The target was the phosphocarrier protein HPr from Eubacteriales, a small protein that relays a phosphoryl group in bacterial sugar uptake. Its site consisted mainly of two helical stretches and the loops leading into them.

The target sequence was: MVKQEIVVNNQSGLHARPANEFVKMAAHYPCKVTLAKGSKNYNGKSIVSVLSACVKCGSSIEIVCDGEQEEEALRDLVQAVKSGLGE

The starting design, a helical minibinder of 66 residues, was: SSPAEIIARLLIEAVLVADDPEEQLRRVRPDIEEFARENGDPELIRRLFKALRKAAAEVARRRRAS

Backbone model:
């Protein structure tokens, strides 16, 4: 299990196209992907779950990857968020 | 607006901007089924699926017309 905390800085946060991109990338990997915000955990492979987290610009989240390819998944997801998820 | 209505609007928007809306509909089906169980509002969820299919069909129609 690997994890990293990150601030989401793109204008839409994890909504619309950025949410689609995050979920699509997470689904590429076989490991479990969890998005932690506040005291709650969300399934990073579920668009409904990611949208329910209500991650807006400026939010701090933790990405948790657990399983096969967990280090690659975490690195790619963190880099995608840092790059603005297409925004 | 209720939490379910807010999620419905956000999800429709995500489908409208998706690169592959049909794939998105396939991925979201188990999540919507679980969401429906937790919220106990089958009419809203039924309307959500209908709206999502219309949004995906609209994207496909626009791409064929271009």
């Amino acid at each position: 299990m690997v994890k990293q905390e990150i601030v989401v800085n793109n204008q839409s946060g994890l909504h619309a196209r950025p949410a689609n991109e995050f979920v699509k990338m997470a689904a590429h990997y076989p490991c479990k992907v969890t998005l932690a915000k506040g005291s709650k955990n969300y399934n990073g492979k579920s668009i409904v779950s990611v949208l329910s987290a209500c991650v807006k610009c400026g939010s701090s989240i933790e990405i948790v990857c657990d399983g096969e390819q967990e280090e690659e998944a975490l690195r790619d997801l963190v880099q995608a968020v840092k790059s603005g998820l297409g925004e | 607006s209720s939490p379910a209505e807010i999620i419905a609007r956000l999800l429709i928007e995500a489908v409208l901007v998706a690169d592959d809306p049909e794939e998105q509909l396939r991925r979201v089906r188990p999540d919507i089924e679980e969401f429906a169980r937790e919220n106990g509002d089958p009419e809203l969820i039924r309307r959500l699926f209908k709206a999502l299919r219309k949004a995906a069909a609209e994207v496909a129609r626009r791409r064929r017309a271009s």

One side of the site, around target H15, A16, R17, N20 and K24, was largely polar, while the other offered the hydrophobic I47, V48 and L51 among several serines. The binder faced both with its first two helices and their connecting loop. Each round applied one or two mutations to the best design so far. All structures and outcomes here reflect a computational prediction of the interface, not a laboratory measurement.

Round 1 changed V to I at binder position 17, and in simulations of the complex the variant bound far less favorably than the starting design. Binder V17, in the first helix, had rested against target A16 and R17. Isoleucine adds only a methylene group, yet the variant could not be placed reliably on the target. The extra bulk may have been awkward in this particular background, but the contacts did not explain so large a loss.

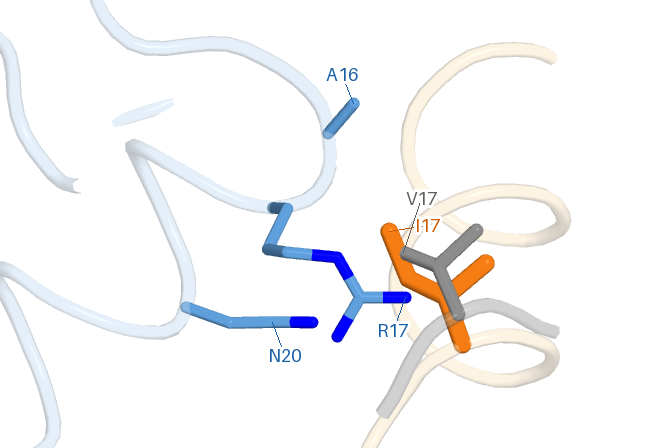
V to I at position 17 beside target A16, R17 and N20, with the old side chain in gray, the new one in orange and target residues in blue. In every panel, a dashed line is a polar contact in that particular model; only those that persist from model to model count as bonds in the text.

Round 2 combined R to M at position 27 with F to E at position 35, and the effect was to lower predicted affinity. In the second helix, binder R27 had only grazed target A27, whereas F35 had lain against target V48. The variant had no dependable binding geometry. Putting a carboxylate beside a hydrophobic valine was a plausible cost, although the two mutations were not separated.

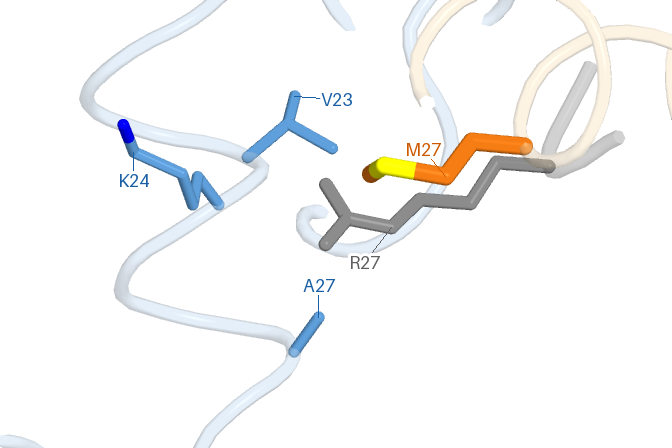
R to M at position 27, with target V23, K24 and A27.

Round 3 paired A to F at position 18 with F to W at position 35, which probably left the binder holding the target less tightly, according to the prediction. Binder A18, in the loop, had made marginal contact with target N20, and F35 had covered target V48. Both side chains grew, and the binder's placement became uncertain. Crowding at either position could have been responsible.

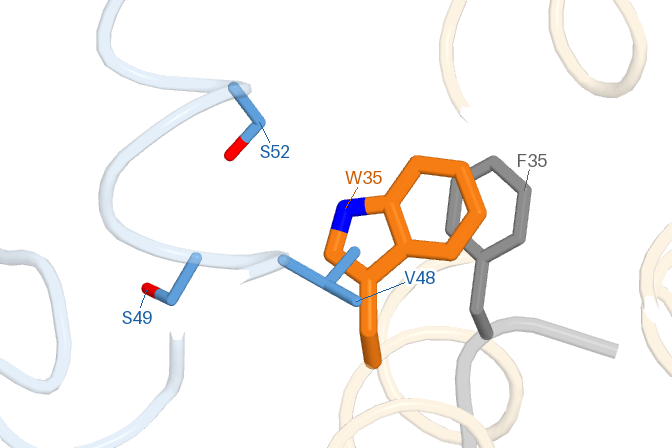
F to W at position 35, with target V48, S49 and S52.

Round 4 swapped A to E at position 18, and the design ended up a weaker predicted binder. The alanine had scarcely reached target N20, and no trustworthy arrangement emerged for the glutamate. An additional negative charge next to binder D19, which already lay near target E21, may have been repulsive.

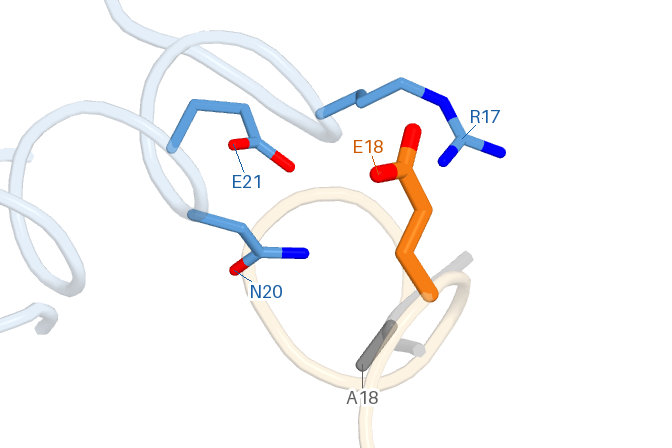
A to E at position 18, laid onto the earlier design's pose, with target R17, N20 and E21.

Round 5 introduced L to W at position 11, and modelled recognition of the target was much poorer than in the best design so far. Binder L11 had nestled against target I47 and L51 from the first helix. With tryptophan, the complex was no longer well defined, suggesting that a large, rigid indole did not fit where these aliphatic side chains met.

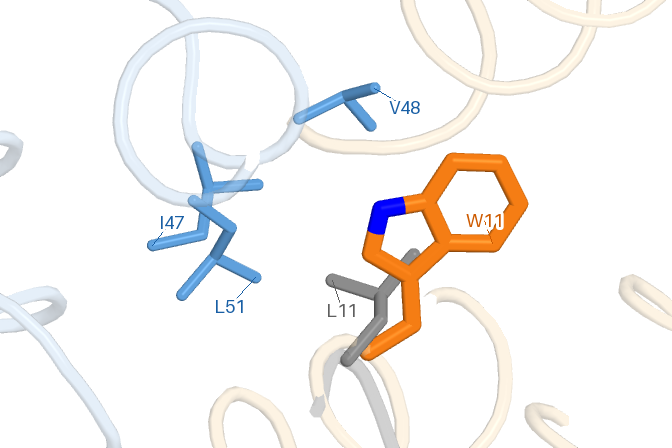
L to W at position 11, superimposed on the earlier design's pose, with target I47, V48 and L51.

Round 6 tested D to N at position 19, which, taken alone, may well have loosened binding, as the prediction was less favorable. Binder D19 had formed salt bridges from the loop to target R17 and K24, while lying close to the like charge of target E21. Asparagine keeps the size but removes the charge, and the variant found no convincing placement. The attraction presumably mattered more than the repulsion.

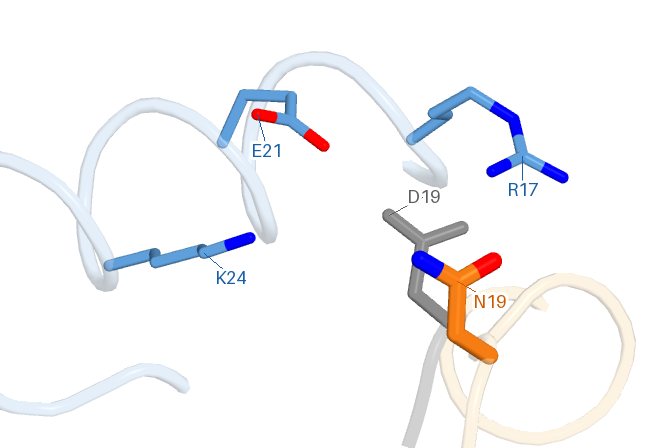
D to N at position 19, with target R17, E21 and K24.

Round 7 combined A to S at position 18 with D to E at position 19, and in simulations the variant bound about as favorably as the best design so far. Serine, like alanine, only brushed target N20. Glutamate kept the salt bridge to target K24, lost that to R17 and remained near E21. This suggested that the negative charge mattered more than its exact reach. Neither mutation was kept.

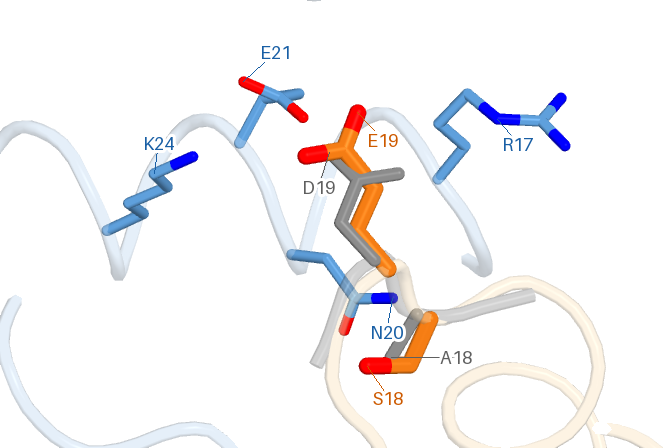
D to E at position 19 and A to S at position 18, with target R17, N20, E21 and K24.

Round 8 brought A to L at position 14 together with Q to E at position 24, and the pair lowered computed affinity. Both original residues had hydrogen bonded to target N20, binder A14 through a backbone bond. The variant could not be positioned with certainty. Leucine may have obstructed that close approach, or glutamate may have suffered from lacking the amide donor of glutamine.

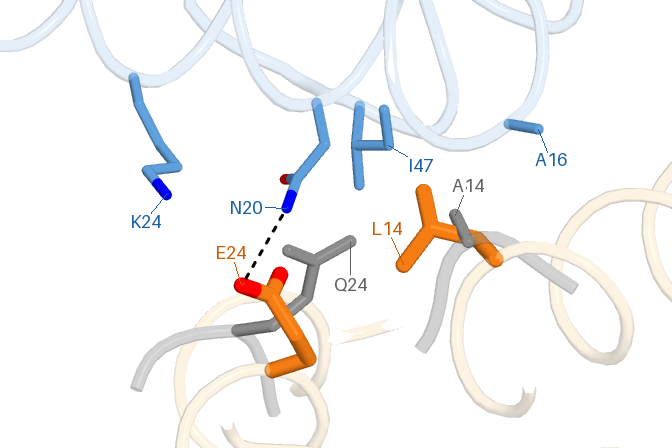
A to L at position 14 and Q to E at position 24, with target A16, N20, K24 and I47.

Round 9 joined V to T at position 17 with D to E at position 19, and by prediction this probably left the binder attached far less tightly. Neither the packing of binder position 17 against target A16 and R17 nor the loop's salt bridges could be confirmed in the poorly defined complex. Since E19 had been tolerated alongside S18, suspicion fell on the more polar threonine, or on this particular combination.

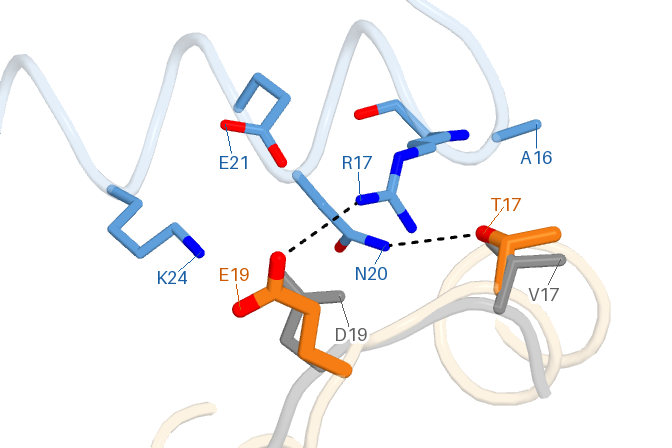
V to T at position 17 and D to E at position 19, with target A16, R17, N20, E21 and K24.

Round 10 swapped I to R at position 7 and V to T at position 17, and the variant ended up with predicted binding much like that of the best design so far. Binder I7 had lain against target L51 and S52, whereas arginine only skimmed V48. Threonine touched target A16 and made hydrogen bonds to N20, including a backbone bond.

Elsewhere, binder L11 lost target I47 and L51, binder L10 exchanged target H15 for S52, and binder E13 gained contact with target L51 and a hydrogen bond to the A16 backbone. The first helix seemed to have shifted, trading hydrophobic packing for polar bonds. The starting design remained in place.

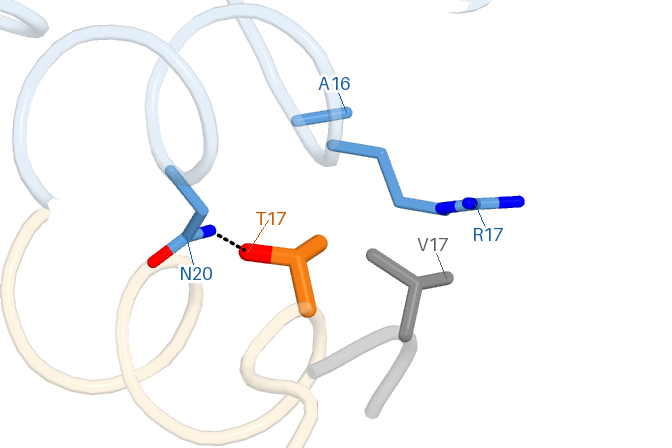
V to T at position 17, with target A16, R17 and N20.

Round 11 combined L to V at position 11 with D to E at position 31, and modelled recognition of the target was greatly improved. The smaller valine retained target L51 but gave up I47. In the second helix, binder D31 had hydrogen bonded to target S46 and touched S46 and V48; glutamate stayed against S46 and bonded to the backbone of I47. Backbone amides at the start of a helix are good partners for a carboxylate, and the longer side chain may have reached them better. Neither mutation was isolated, and both were carried forward.

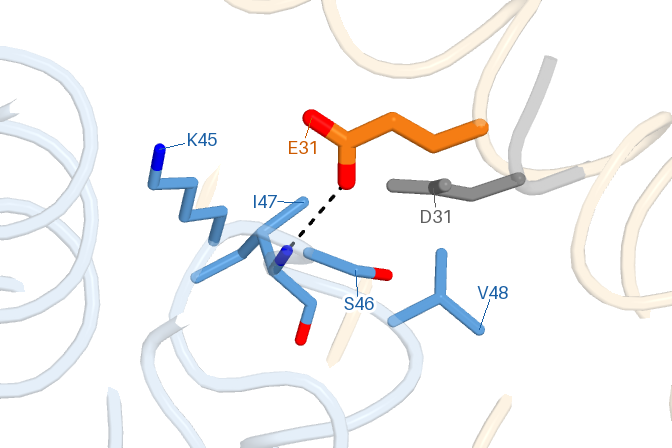
D to E at position 31, with target K45, S46, I47 and V48.

Round 12 changed Q to I at position 24, which on its own may well have weakened binding severely, judging by the prediction. Binder Q24 had hydrogen bonded to target N20 from the second helix. An isoleucine side chain cannot do so, and the variant lacked a reliable bound arrangement, which pointed to a need for a suitable polar partner opposite N20.

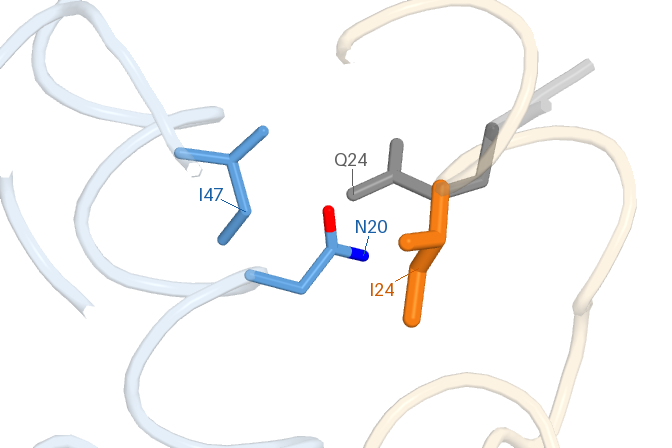
Q to I at position 24, with target N20 and I47.

Round 13 paired V to Y at position 17 with Q to N at position 24, and in simulations the variant bound far less favorably than the best design so far. Binder V17 had contacted target A16 and R17, with a backbone hydrogen bond to R17, while Q24 had bonded to target N20. How the variant sat was unresolved. Tyrosine may have been too bulky, asparagine too short, or both.

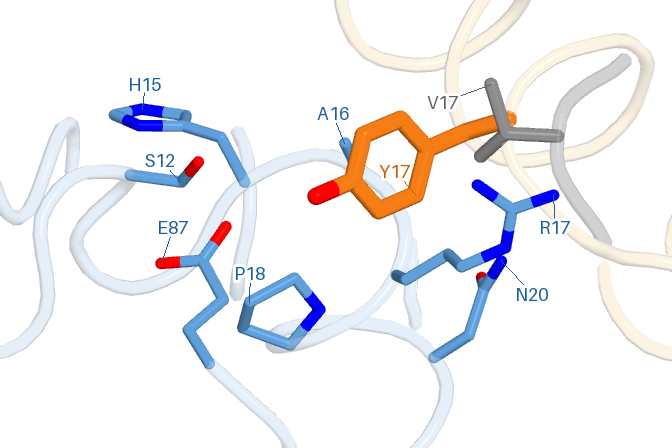
V to Y at position 17, laid onto the earlier design's pose, with target residues including H15, A16, R17 and N20.

Round 14 introduced L to Q at position 10, and its effect was to raise predicted affinity. Glutamine preserved the leucine's contacts with target H15 and L51 and added a hydrogen bond to the backbone of A16. An amide on a flexible stem plausibly suited this border between polar and hydrophobic surface. Binder D19 also regained a salt bridge to target K24, and binder I32 met target V48, although binder V17 lost target A16. The mutation was kept.

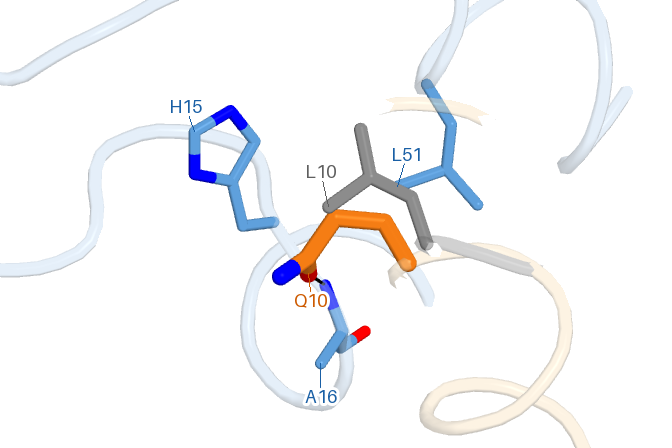
L to Q at position 10, with target H15, A16 and L51.

Round 15 changed I to G at position 7, which in the model probably left the binder gripping the target far less tightly. By this stage binder I7 rested on target S52 and C54. Glycine made no lasting contact, and renewed packing of binder V17 against target A16 did not compensate. Losing the side chain likely uncovered this edge of the site, and glycine may also have destabilized the helix.

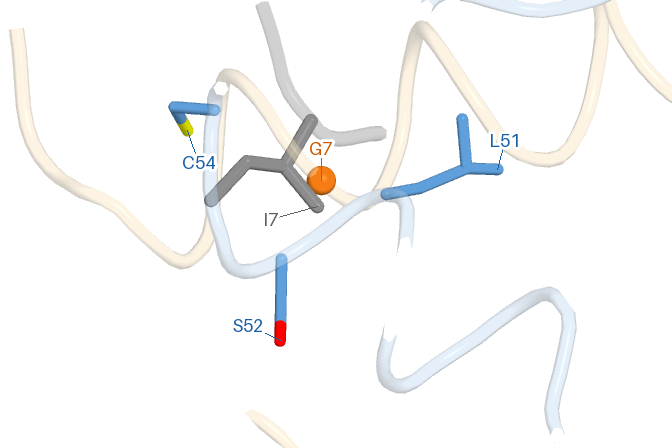
I to G at position 7, with target L51, S52 and C54.

Round 16 swapped V to I at position 17 and F to V at position 35, and the design ended up a stronger predicted binder. Isoleucine reached target A16 as well as R17, while position 35 kept target V48 and exchanged S52 for S49. Binder A14 gained target A16, and binder E34 met and hydrogen bonded to target N43, although binder Q10 lost its bond to the target backbone.

The same isoleucine had fared very poorly in round 1, so its effect evidently depended on V35, on the mutations adopted in between, or on both. The pair was carried forward.

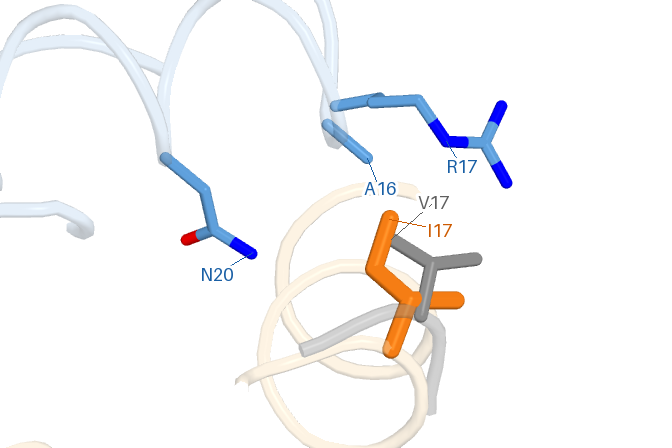
V to I at position 17, with target A16, R17 and N20.

Round 17 introduced N to T at position 39, and computed recognition of the target was about equal to that of the best design so far. Binder N39, in the second helix, had hardly reached target K40, and threonine made no consistent contact. Binder E34 also lost its interactions with target N43, suggesting that this rim contributed little. The mutation was not adopted.

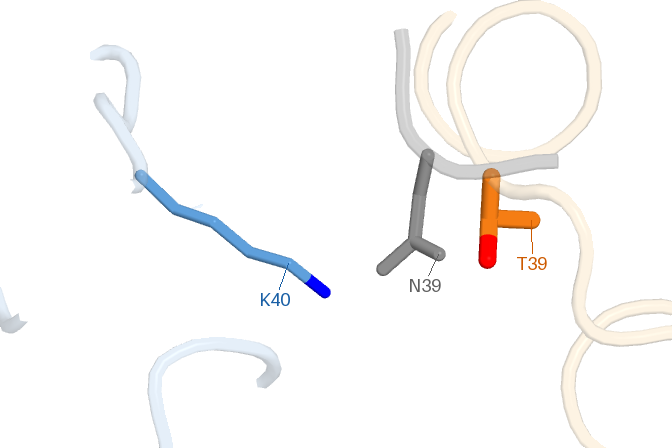
N to T at position 39, with target K40.

Round 18 tested E to D at position 13, and taken alone it may well have left binding about as tight, with little predicted difference. Binder E13 had leaned on target A16 from the first helix, whereas the shorter aspartate only just reached it. That contact appeared dispensable, and E13 was retained.

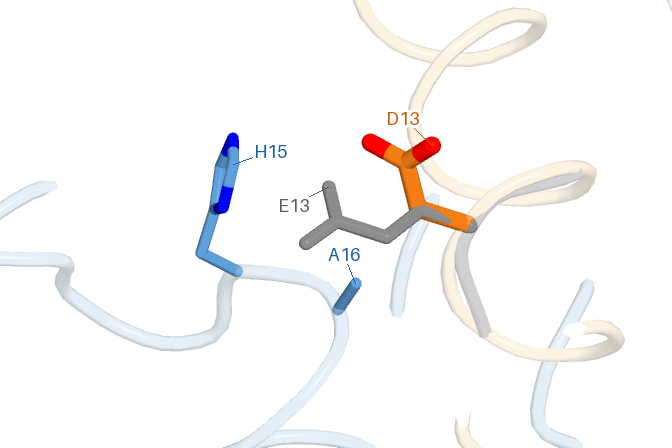
E to D at position 13, with target H15 and A16.

The best design overall was that of round 16, which was predicted to bind far better than the start and had a confidently modelled interface. It carried L to Q at position 10, L to V at position 11, V to I at position 17, D to E at position 31 and F to V at position 35.

Its sequence was: SSPAEIIARQVIEAVLIADDPEEQLRRVRPEIEEVARENGDPELIRRLFKALRKAAAEVARRRRAS

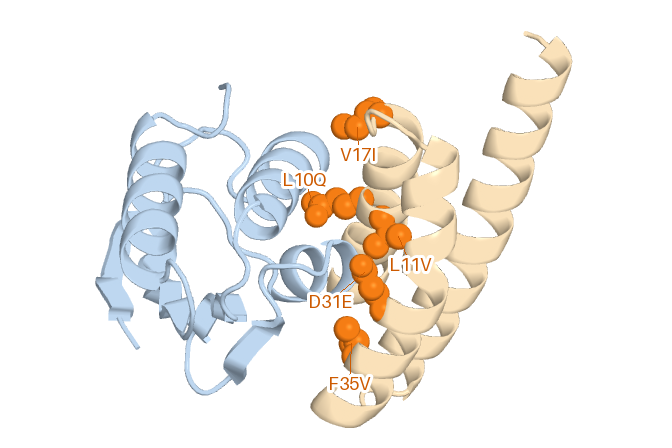
The whole final complex, with the target in pale blue, the binder in pale orange and the side chains that differ from the start as orange spheres.

Over the target's I47, V48 and L51, the predictions favored aliphatic side chains of modest size, supplied by binder I7, V11, I32, V35 and L48. Beside these, they favored glutamate at binder position 31, which in the final complex hydrogen bonded to target S46 and the backbone of I47 and V48, although its benefit was seen only together with V11. On the polar side, they favored glutamine at binder position 10 against target H15 and L51, a small residue at 14 and glutamine at 24 to engage target N20, and an acid at 19 facing target K24. Binder position 17 covered target A16 and R17 with valine or isoleucine, the better choice depending on the rest of the interface.

The predictions disfavored glycine at binder position 7, tryptophan at 11, glutamate at 18, loss of the charge at 19 and isoleucine at 24. Larger aromatic residues at 17, 18 and 35 also appeared only in poorer variants, though never singly. In sum, the modelled target preferred compact hydrophobic packing, bordered by polar side chains long enough to reach its backbone, N20 and K24.